# Fitting a minibinder to a bacterial nucleotidyltransferase domain

A tryptophan, with its broad aromatic ring, sits among leucines and charged residues on a helix of our target, a bacterial nucleotidyltransferase domain-containing protein.

Target sequence: MKTQPTKAQQTNPGPGPADISPEEMEVYRASARRRRMVRLQEVEARYHRAWETARRAAALLKEKYGIRQVWVFGSLVRRERFHSRSDIDLAVPALDDKVWLRAVRDLLDLDPEFSIDLVELEHGSPSLRATVYEEGEEL

The starting binder has 64 residues and three helices: MSPEERQKYLEELRQDFIELIGAMFRQKLISEEQKDRYIARQLEIAQTEDQVELIKALVKRDRQ

Structure prediction before any mutation:
Amino acid sequence: MKTQPTKAQQTNPGPGPADISPEEMEVYRASARRRRMVRLQEVEARYHRAWETARRAAALLKEKYGIRQVWVFGSLVRRERFHSRSDIDLAVPALDDKVWLRAVRDLLDLDPEFSIDLVELEHGSPSLRATVYEEGEEL
Amino acid sequence: MSPEERQKYLEELRQDFIELIGAMFRQKLISEEQKDRYIARQLEIAQTEDQVELIKALVKRDRQ
């Protein structure tokens, strides 16, 4: 008597790509859909944390350095472009050199989860300024 | 410290900031565009401001 209860399992006709049953394919697809949903939920949570960090950065710039105008632009204001590796894009009017140096250092250290980019509008390209004015949100 | 030693030390502190930006790019913490813009801005500052006074402010902050 053979004690291997599933000898057919040991000799399964492993399906090639063309031989995968509809039922086996659906198990694979269901697993892929669940993984995608988890990733989407994680990106959504990260998006809300990114906005919290952007507001913290703007508050720092305003309170510590007296910067009067801070805009967020880029993927934070265009949600469909926000993904798991998206950074935070901030724009300000041109800064005094001492202020710029200190502000950039503070922002580079502010939150280990997010890269914060600080752009001075007057030093940016015309297309950058148009993007900020057309799509940016003032904080 | 002699004037020459002071000047070299202050230049080294400015270079430390540029090297930080380069290191962050190599570690993928900032984009190439952000790296290039920040390095260019720092070099522009060195050409248009009293380097001694600006570097003193950076040194004072680093010691705090």
């Amino acid at each position: 008597m053979k004690t291997q209860p599933t000898k057919a399992q040991q000799t399964n006709p492993g399906p090639g790509p063309a031989d995968i049953s509809p039922e086996e394919m659906e198990v694979y697809r269901a697993s892929a859909r669940r993984r995608r949903m988890v990733r989407l939920q994680e990106v959504e949570a990260r998006y809300h944390r990114a906005w919290e960090t952007a507001r913290r950065a703007a508050a720092l710039l305003k309170e510590k350095y007296g910067i009067r105008q801070v805009w967020v632009f880029g993927s934070l204001v265009r949600r469909e472009r926000f993904h798991s590796r998206s950074d935070i894009d901030l724009a300000v009017p041109a800064l005094d050199d001492k202020v710029w140096l200190r502000a950039v250092r503070d922002l580079l250290d502010l939150d280990p989860e997010f890269s914060i980019d600080l752009v001075e509008l007057e030093h940016g390209s015309p297309s950058l300024r148009a993007t900020v004015y057309e799509e940016g949100e003032e904080l | 410290m002699s004037p020459e030693e002071r000047q070299k030390y202050l230049e080294e502190l400015r270079q430390d900031f540029i090297e930080l930006i380069g290191a962050m790019f190599r570690q993928k913490l900032i984009s190439e565009e952000q790296k290039d813009r920040y390095i260019a801005r720092q070099l522009e500052i060195a050409q248009t401001e009293d380097q001694v006074e600006l570097i003193k402010a950076l040194v004072k902050r680093d010691r705090q």

All structures and outcomes here come from computed predictions, and no affinity is measured. Each trial mutates the baseline, meaning the best design so far. The first baseline is the starting binder, which cannot be placed reliably on the target.

## The binder's helical surfaces

Problem 1: How would you characterise the impact of E49F on the bound state?

Solution: The predicted bound state is destabilised. An aromatic ring replaces an acid in binder helix 3, but neither version docks reliably, so contacts cannot explain the loss.

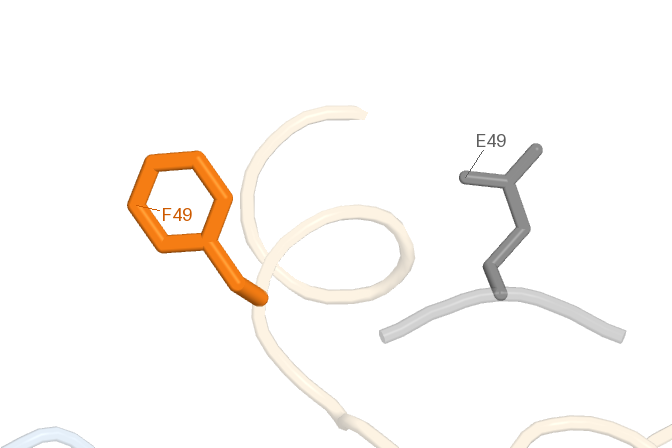
E49F, with the old binder laid onto the new pose, the old side chain gray and the new orange; target residues, blue in close-ups, are too distant to appear. In every panel, a dashed line is a polar contact in that particular model; some don't hold up in repeat predictions, and the text doesn't count them.

Problem 2: How does predicted affinity change with R37Y?

Solution: Predicted affinity falls. Binder helix 2 trades a positive charge for a phenol ring, and the placement remains uncertain.

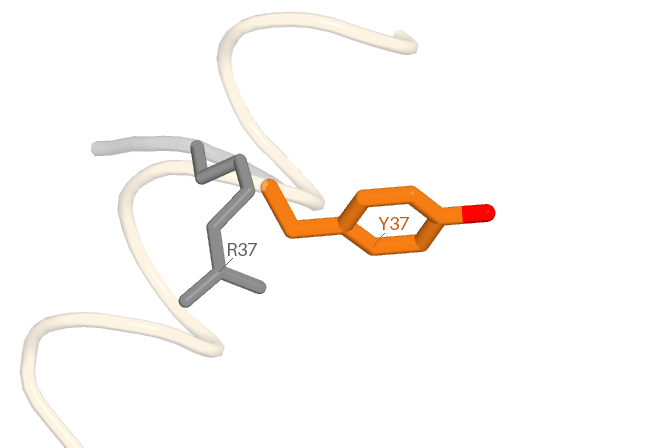
R37Y, with the old binder laid onto the new pose and no target residue near enough to draw.

Problem 3: Does F17Y/R61K confer improved recognition of the target?

Solution: No, predicted recognition worsens. Binder helix 1 gains a hydroxyl, while helix 3 swaps one basic residue for another. Neither mutation can be singled out, and there are no dependable contacts to consult.

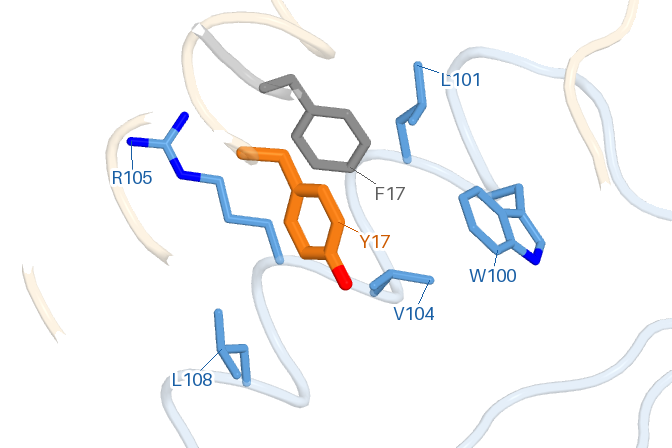
F17Y with target Trp100, Leu101, Val104, Arg105 and Leu108.

Problem 4: What does D62M do to the bound state?

Solution: The modelled bound state is essentially unaltered. Replacing an acid with methionine near the end of binder helix 3 leaves the docking unresolved.

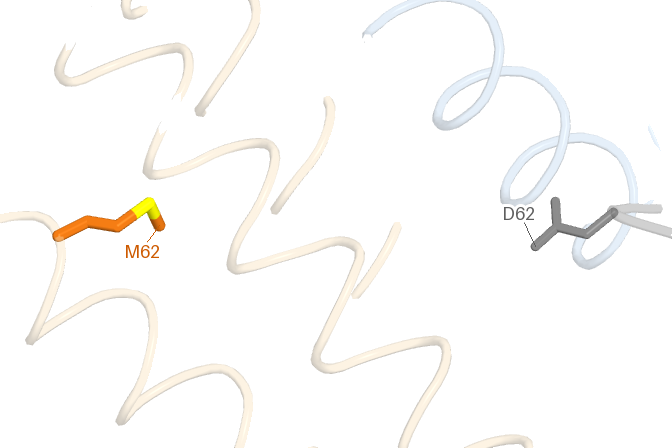
D62M, with the old binder laid onto the new pose and no target residue in range.

Problem 5: What change in predicted affinity results from M24E/R37E?

Solution: Predicted affinity falls. Binder helices 1 and 2 each gain an acid, but without a trustworthy pose the cause stays open.

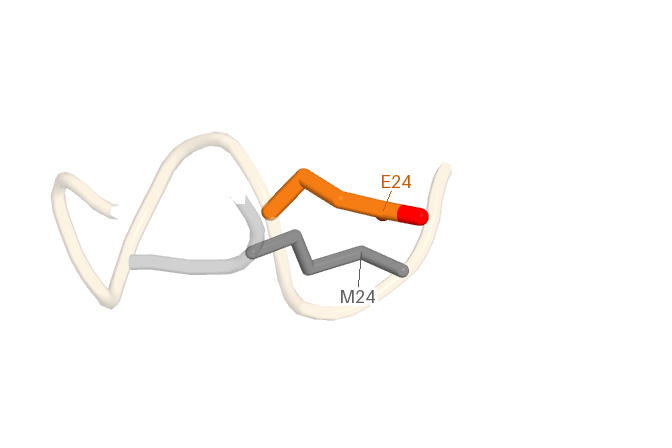
M24E, with the old binder laid onto the new pose and no target residue nearby.

## Along the target's tryptophan helix

Problem 6: Does Q42M confer improved recognition of the target?

Solution: Yes, predicted recognition improves greatly, and Q42M enters the baseline. The binder now has a credible pose, with Met42 of helix 2 just grazing target Trp100 and Leu101. A nonpolar side chain plausibly suits this hydrophobic patch better than an amide, although such light contact hardly explains so large a gain.

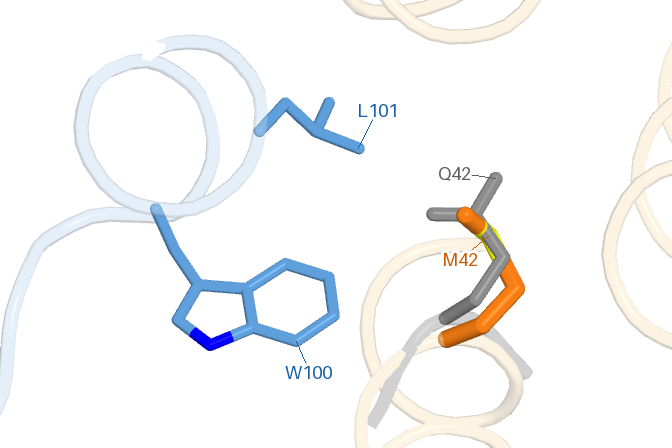
Q42M with target Trp100 and Leu101.

Problem 7: How would you characterise the impact of M24Y/Q51Y on the bound state?

Solution: The predicted bound state is destabilised. In binder helix 1, Tyr24 keeps methionine's contact with target Leu108 and adds a hydrogen bond to Asp109. In helix 3, Tyr51 still lies against target Lys98 and Leu101, and now also touches and hydrogen-bonds to Asp97.

Elsewhere, binder Gln34 gains a hydrogen bond to target Ser115, but binder Asp50 loses its salt bridge to target Lys98. That loss, or the bulk of two rings, may outweigh the new bonds.

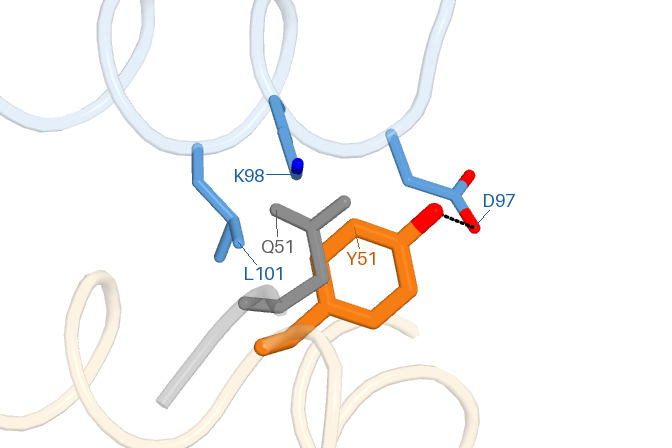
Q51Y with target Asp97, Lys98 and Leu101.

Problem 8: How does predicted affinity respond to M24L?

Solution: Predicted affinity holds steady, so the baseline keeps Met24. Leucine rests against target Leu108 as methionine does, suggesting that either aliphatic side chain serves. A new hydrogen bond from binder Gln51 to target Asp97 brings no evident benefit.

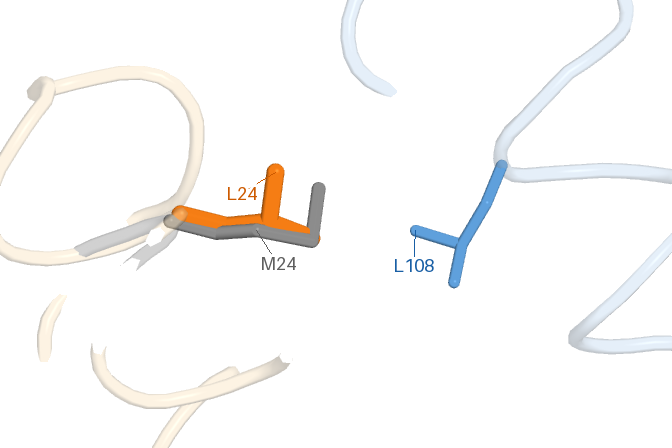
M24L with target Leu108.

Problem 9: Does D50Y/R61H improve recognition of the target?

Solution: No, predicted recognition worsens. Binder helix 3 gives up two salt bridges, from Asp50 to target Lys98 and from Arg61 to target Asp109, and neither replacement makes a lasting contact. Among other changes, binder Arg37 loses its hydrogen bond to the backbone of target Leu118. The missing charge pairs are a likely cause, though their separate costs are unknown.

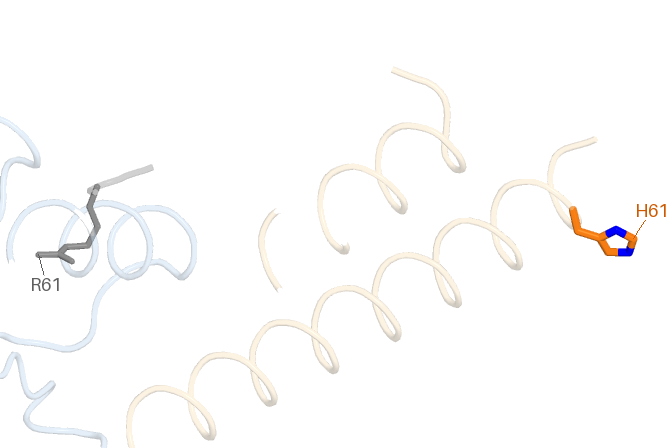
R61H, with the old binder laid onto the new pose and no target residue close enough to show.

Problem 10: What does M24Q/I45A do to the bound state?

Solution: The modelled bound state is severely destabilised, and the binder no longer docks reliably. In the baseline, binder Met24 covers target Leu108, while Ile45 of binder helix 2 nestles against target Asp97, Trp100 and Leu101. Making one polar and shortening the other probably removes important hydrophobic packing, but the damage cannot be divided between them.

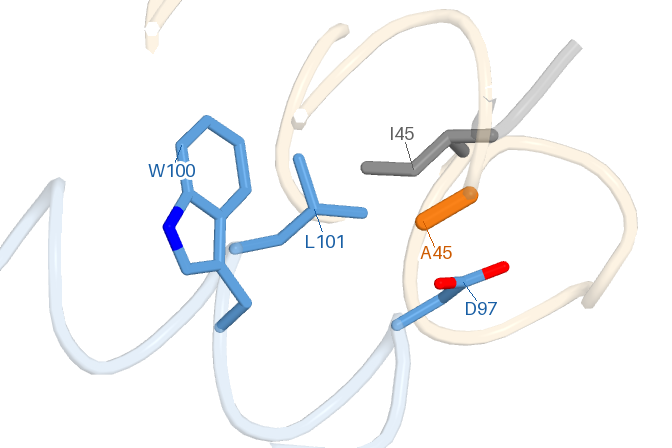
I45A, with the variant laid onto the earlier pose beside target Asp97, Trp100 and Leu101.

## The target's helix, loop and strand

Problem 11: What change in predicted affinity results from E33V/L54A?

Solution: Predicted affinity holds steady, and the baseline stands. Val33 removes an acid of binder helix 2 from beside the like-charged target Asp117. Ala54 in binder helix 3 gives up leucine's contacts with target Lys98, Leu101 and Arg102.

The pose shifts, bringing binder Tyr9 onto target Arg102 and binder Leu13 onto target Leu101, while hydrogen bonds to target Ser115 and Leu118 disappear. Gains and losses may roughly cancel.

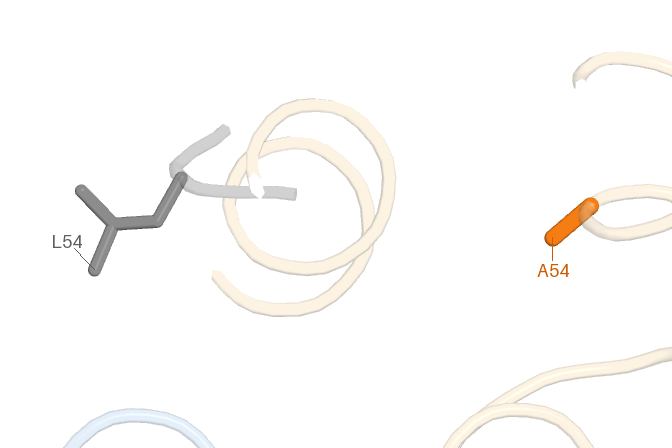
L54A, with the old binder laid onto the new pose and no target residue within drawing distance.

Problem 12: Does F25R/L29N confer improved recognition of the target?

Solution: Yes, predicted recognition improves greatly, and both mutations join the baseline. In the binder's loop, Leu29 bonds through its backbone to target Ser115, whereas Asn29 hydrogen-bonds to the backbone of target Pro112 and Glu113. A small amide plausibly suits this target loop. Binder position 25, in helix 1, makes no persistent contact as either phenylalanine or arginine.

The pose also shifts. Binder Tyr9 and Glu12 now engage target Lys98, and binder Asp16 meets target Leu101, while binder Arg37 and Arg41 lose hydrogen bonds to the target's backbone. Either mutation, or both, could drive the gain.

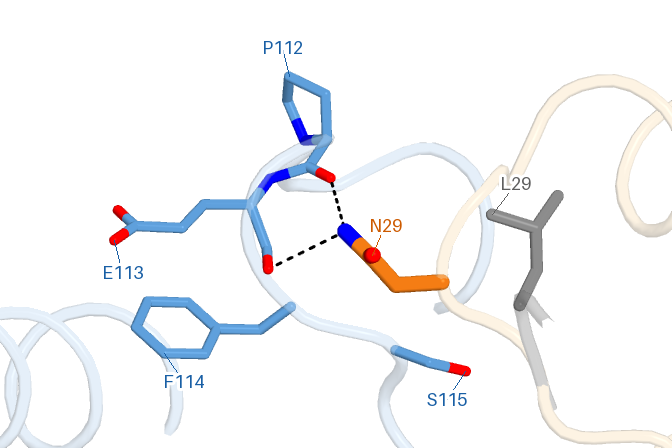
L29N with target Pro112, Glu113, Phe114 and Ser115.

Problem 13: How would you characterise the impact of F17P/E33A on the bound state?

Solution: The predicted bound state is destabilised. Binder Pro17 touches target Leu101 as phenylalanine does, and Ala33 removes the like charge near target Asp117. Proline lacks a backbone amide hydrogen, however, and may distort helix 1. Consistent with some rearrangement, binder Tyr9 leaves target Lys98 and binder Glu12 gains a salt bridge to target Arg102. The trial does not isolate proline's effect.

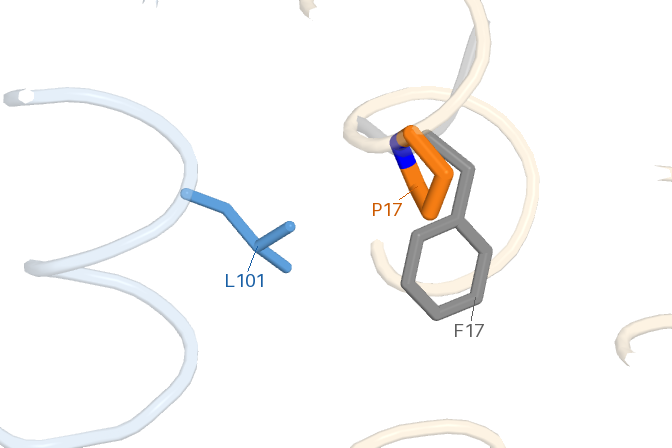
F17P with target Leu101.

Problem 14: How does predicted affinity change with Q27N?

Solution: Predicted affinity holds steady, and Gln27 stays. This binder loop residue hydrogen-bonds to the backbone of target Leu108, Asp111 and Phe114. The shorter asparagine loses the Asp111 bond and a contact with target Ser115, which binder Asn29 now touches. The remaining amide bonds appear sufficient.

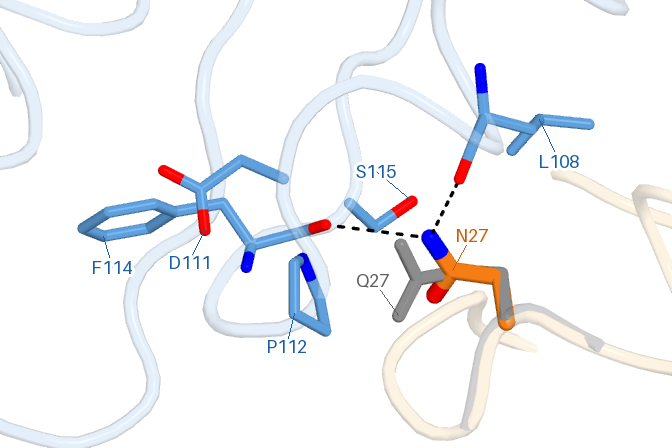
Q27N with target Leu108, Asp111, Pro112, Phe114 and Ser115.

## The charged rim

Problem 15: Does D16E improve recognition of the target?

Solution: No; predicted recognition is essentially unaffected, and Asp16 stays. Either acid in binder helix 1 lies against target Leu101 and Arg102 and forms a salt bridge with the latter. Glutamate also reaches target Arg105, but solvation and its extra flexibility may offset that second bridge.

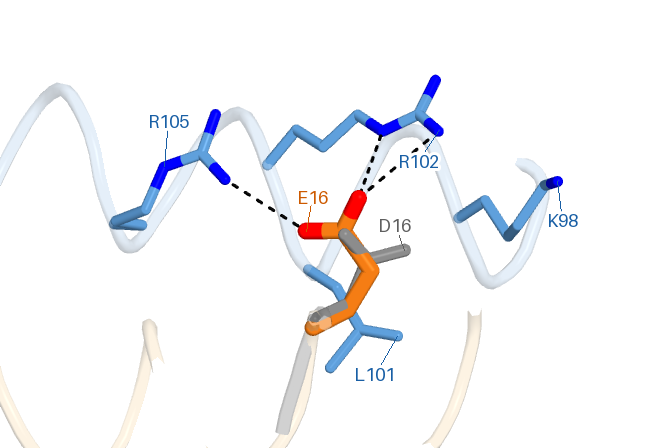
D16E with target Lys98, Leu101, Arg102 and Arg105.

Problem 16: What does R37K/R41K do to the bound state?

Solution: The modelled bound state is about the same, so the baseline keeps both arginines. In binder helix 2, Lys37 preserves the salt bridge to target Asp117. Binder Lys41 still leans on target Trp100 and pairs with Glu120, but loses Asp97. Binder Tyr38 gains a hydrogen bond to target Asp117, which binder Glu33 no longer crowds. Positive charge seems to matter more here than the group that carries it.

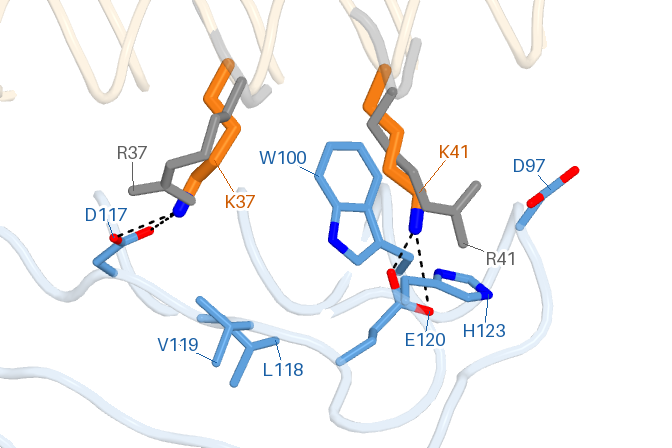
R37K/R41K with target Asp97, Trp100, Asp117, Leu118, Val119, Glu120 and His123.

## The whole interface

The best design overall carries F25R/L29N/Q42M. It has a confidently modelled interface and is predicted to bind far better than the start.

Final sequence: MSPEERQKYLEELRQDFIELIGAMRRQKNISEEQKDRYIARMLEIAQTEDQVELIKALVKRDRQ

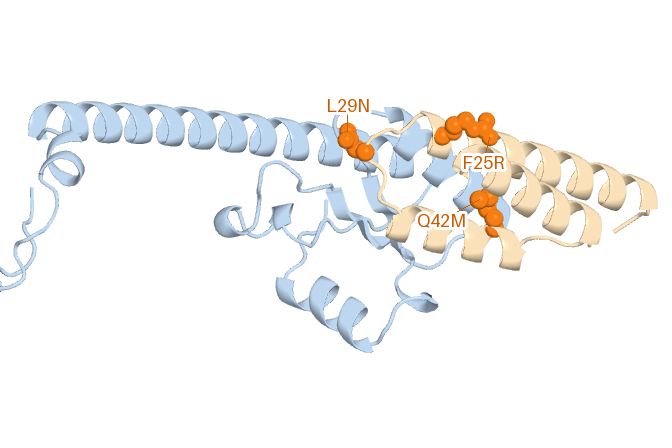
The final complex, with the target pale blue, the binder pale orange and side chains that differ from the start as orange spheres.

The predictions favour a hydrophobic face over target Trp100, Leu101, Val104 and Leu108, supplied by binder Phe17, Leu20, Ala23, Met24, Ile30, Tyr38 and Ile45. Leucine serves about as well at binder position 24 in the earlier pose. Methionine is strongly preferred to glutamine at 42, despite little direct contact.

At the target's loop, the favoured design offers amides at binder positions 27 and 29 to bond with the backbone, with Asn29 tested only alongside Arg25. Around the rim it matches charges: binder acids at 12, 16 and 19 face target Lys98, Arg102 and Arg105, while basic residues at 26, 37 and 41 meet target Asp109, Asp117 and the Asp97–Glu120 pair.

Judging from paired mutations, the predictions discourage stripping hydrophobic side chains from binder positions 24 and 45, putting proline in helix 1, and breaking salt bridges without compensation. They give little reward for simply adding another hydrogen bond or salt bridge.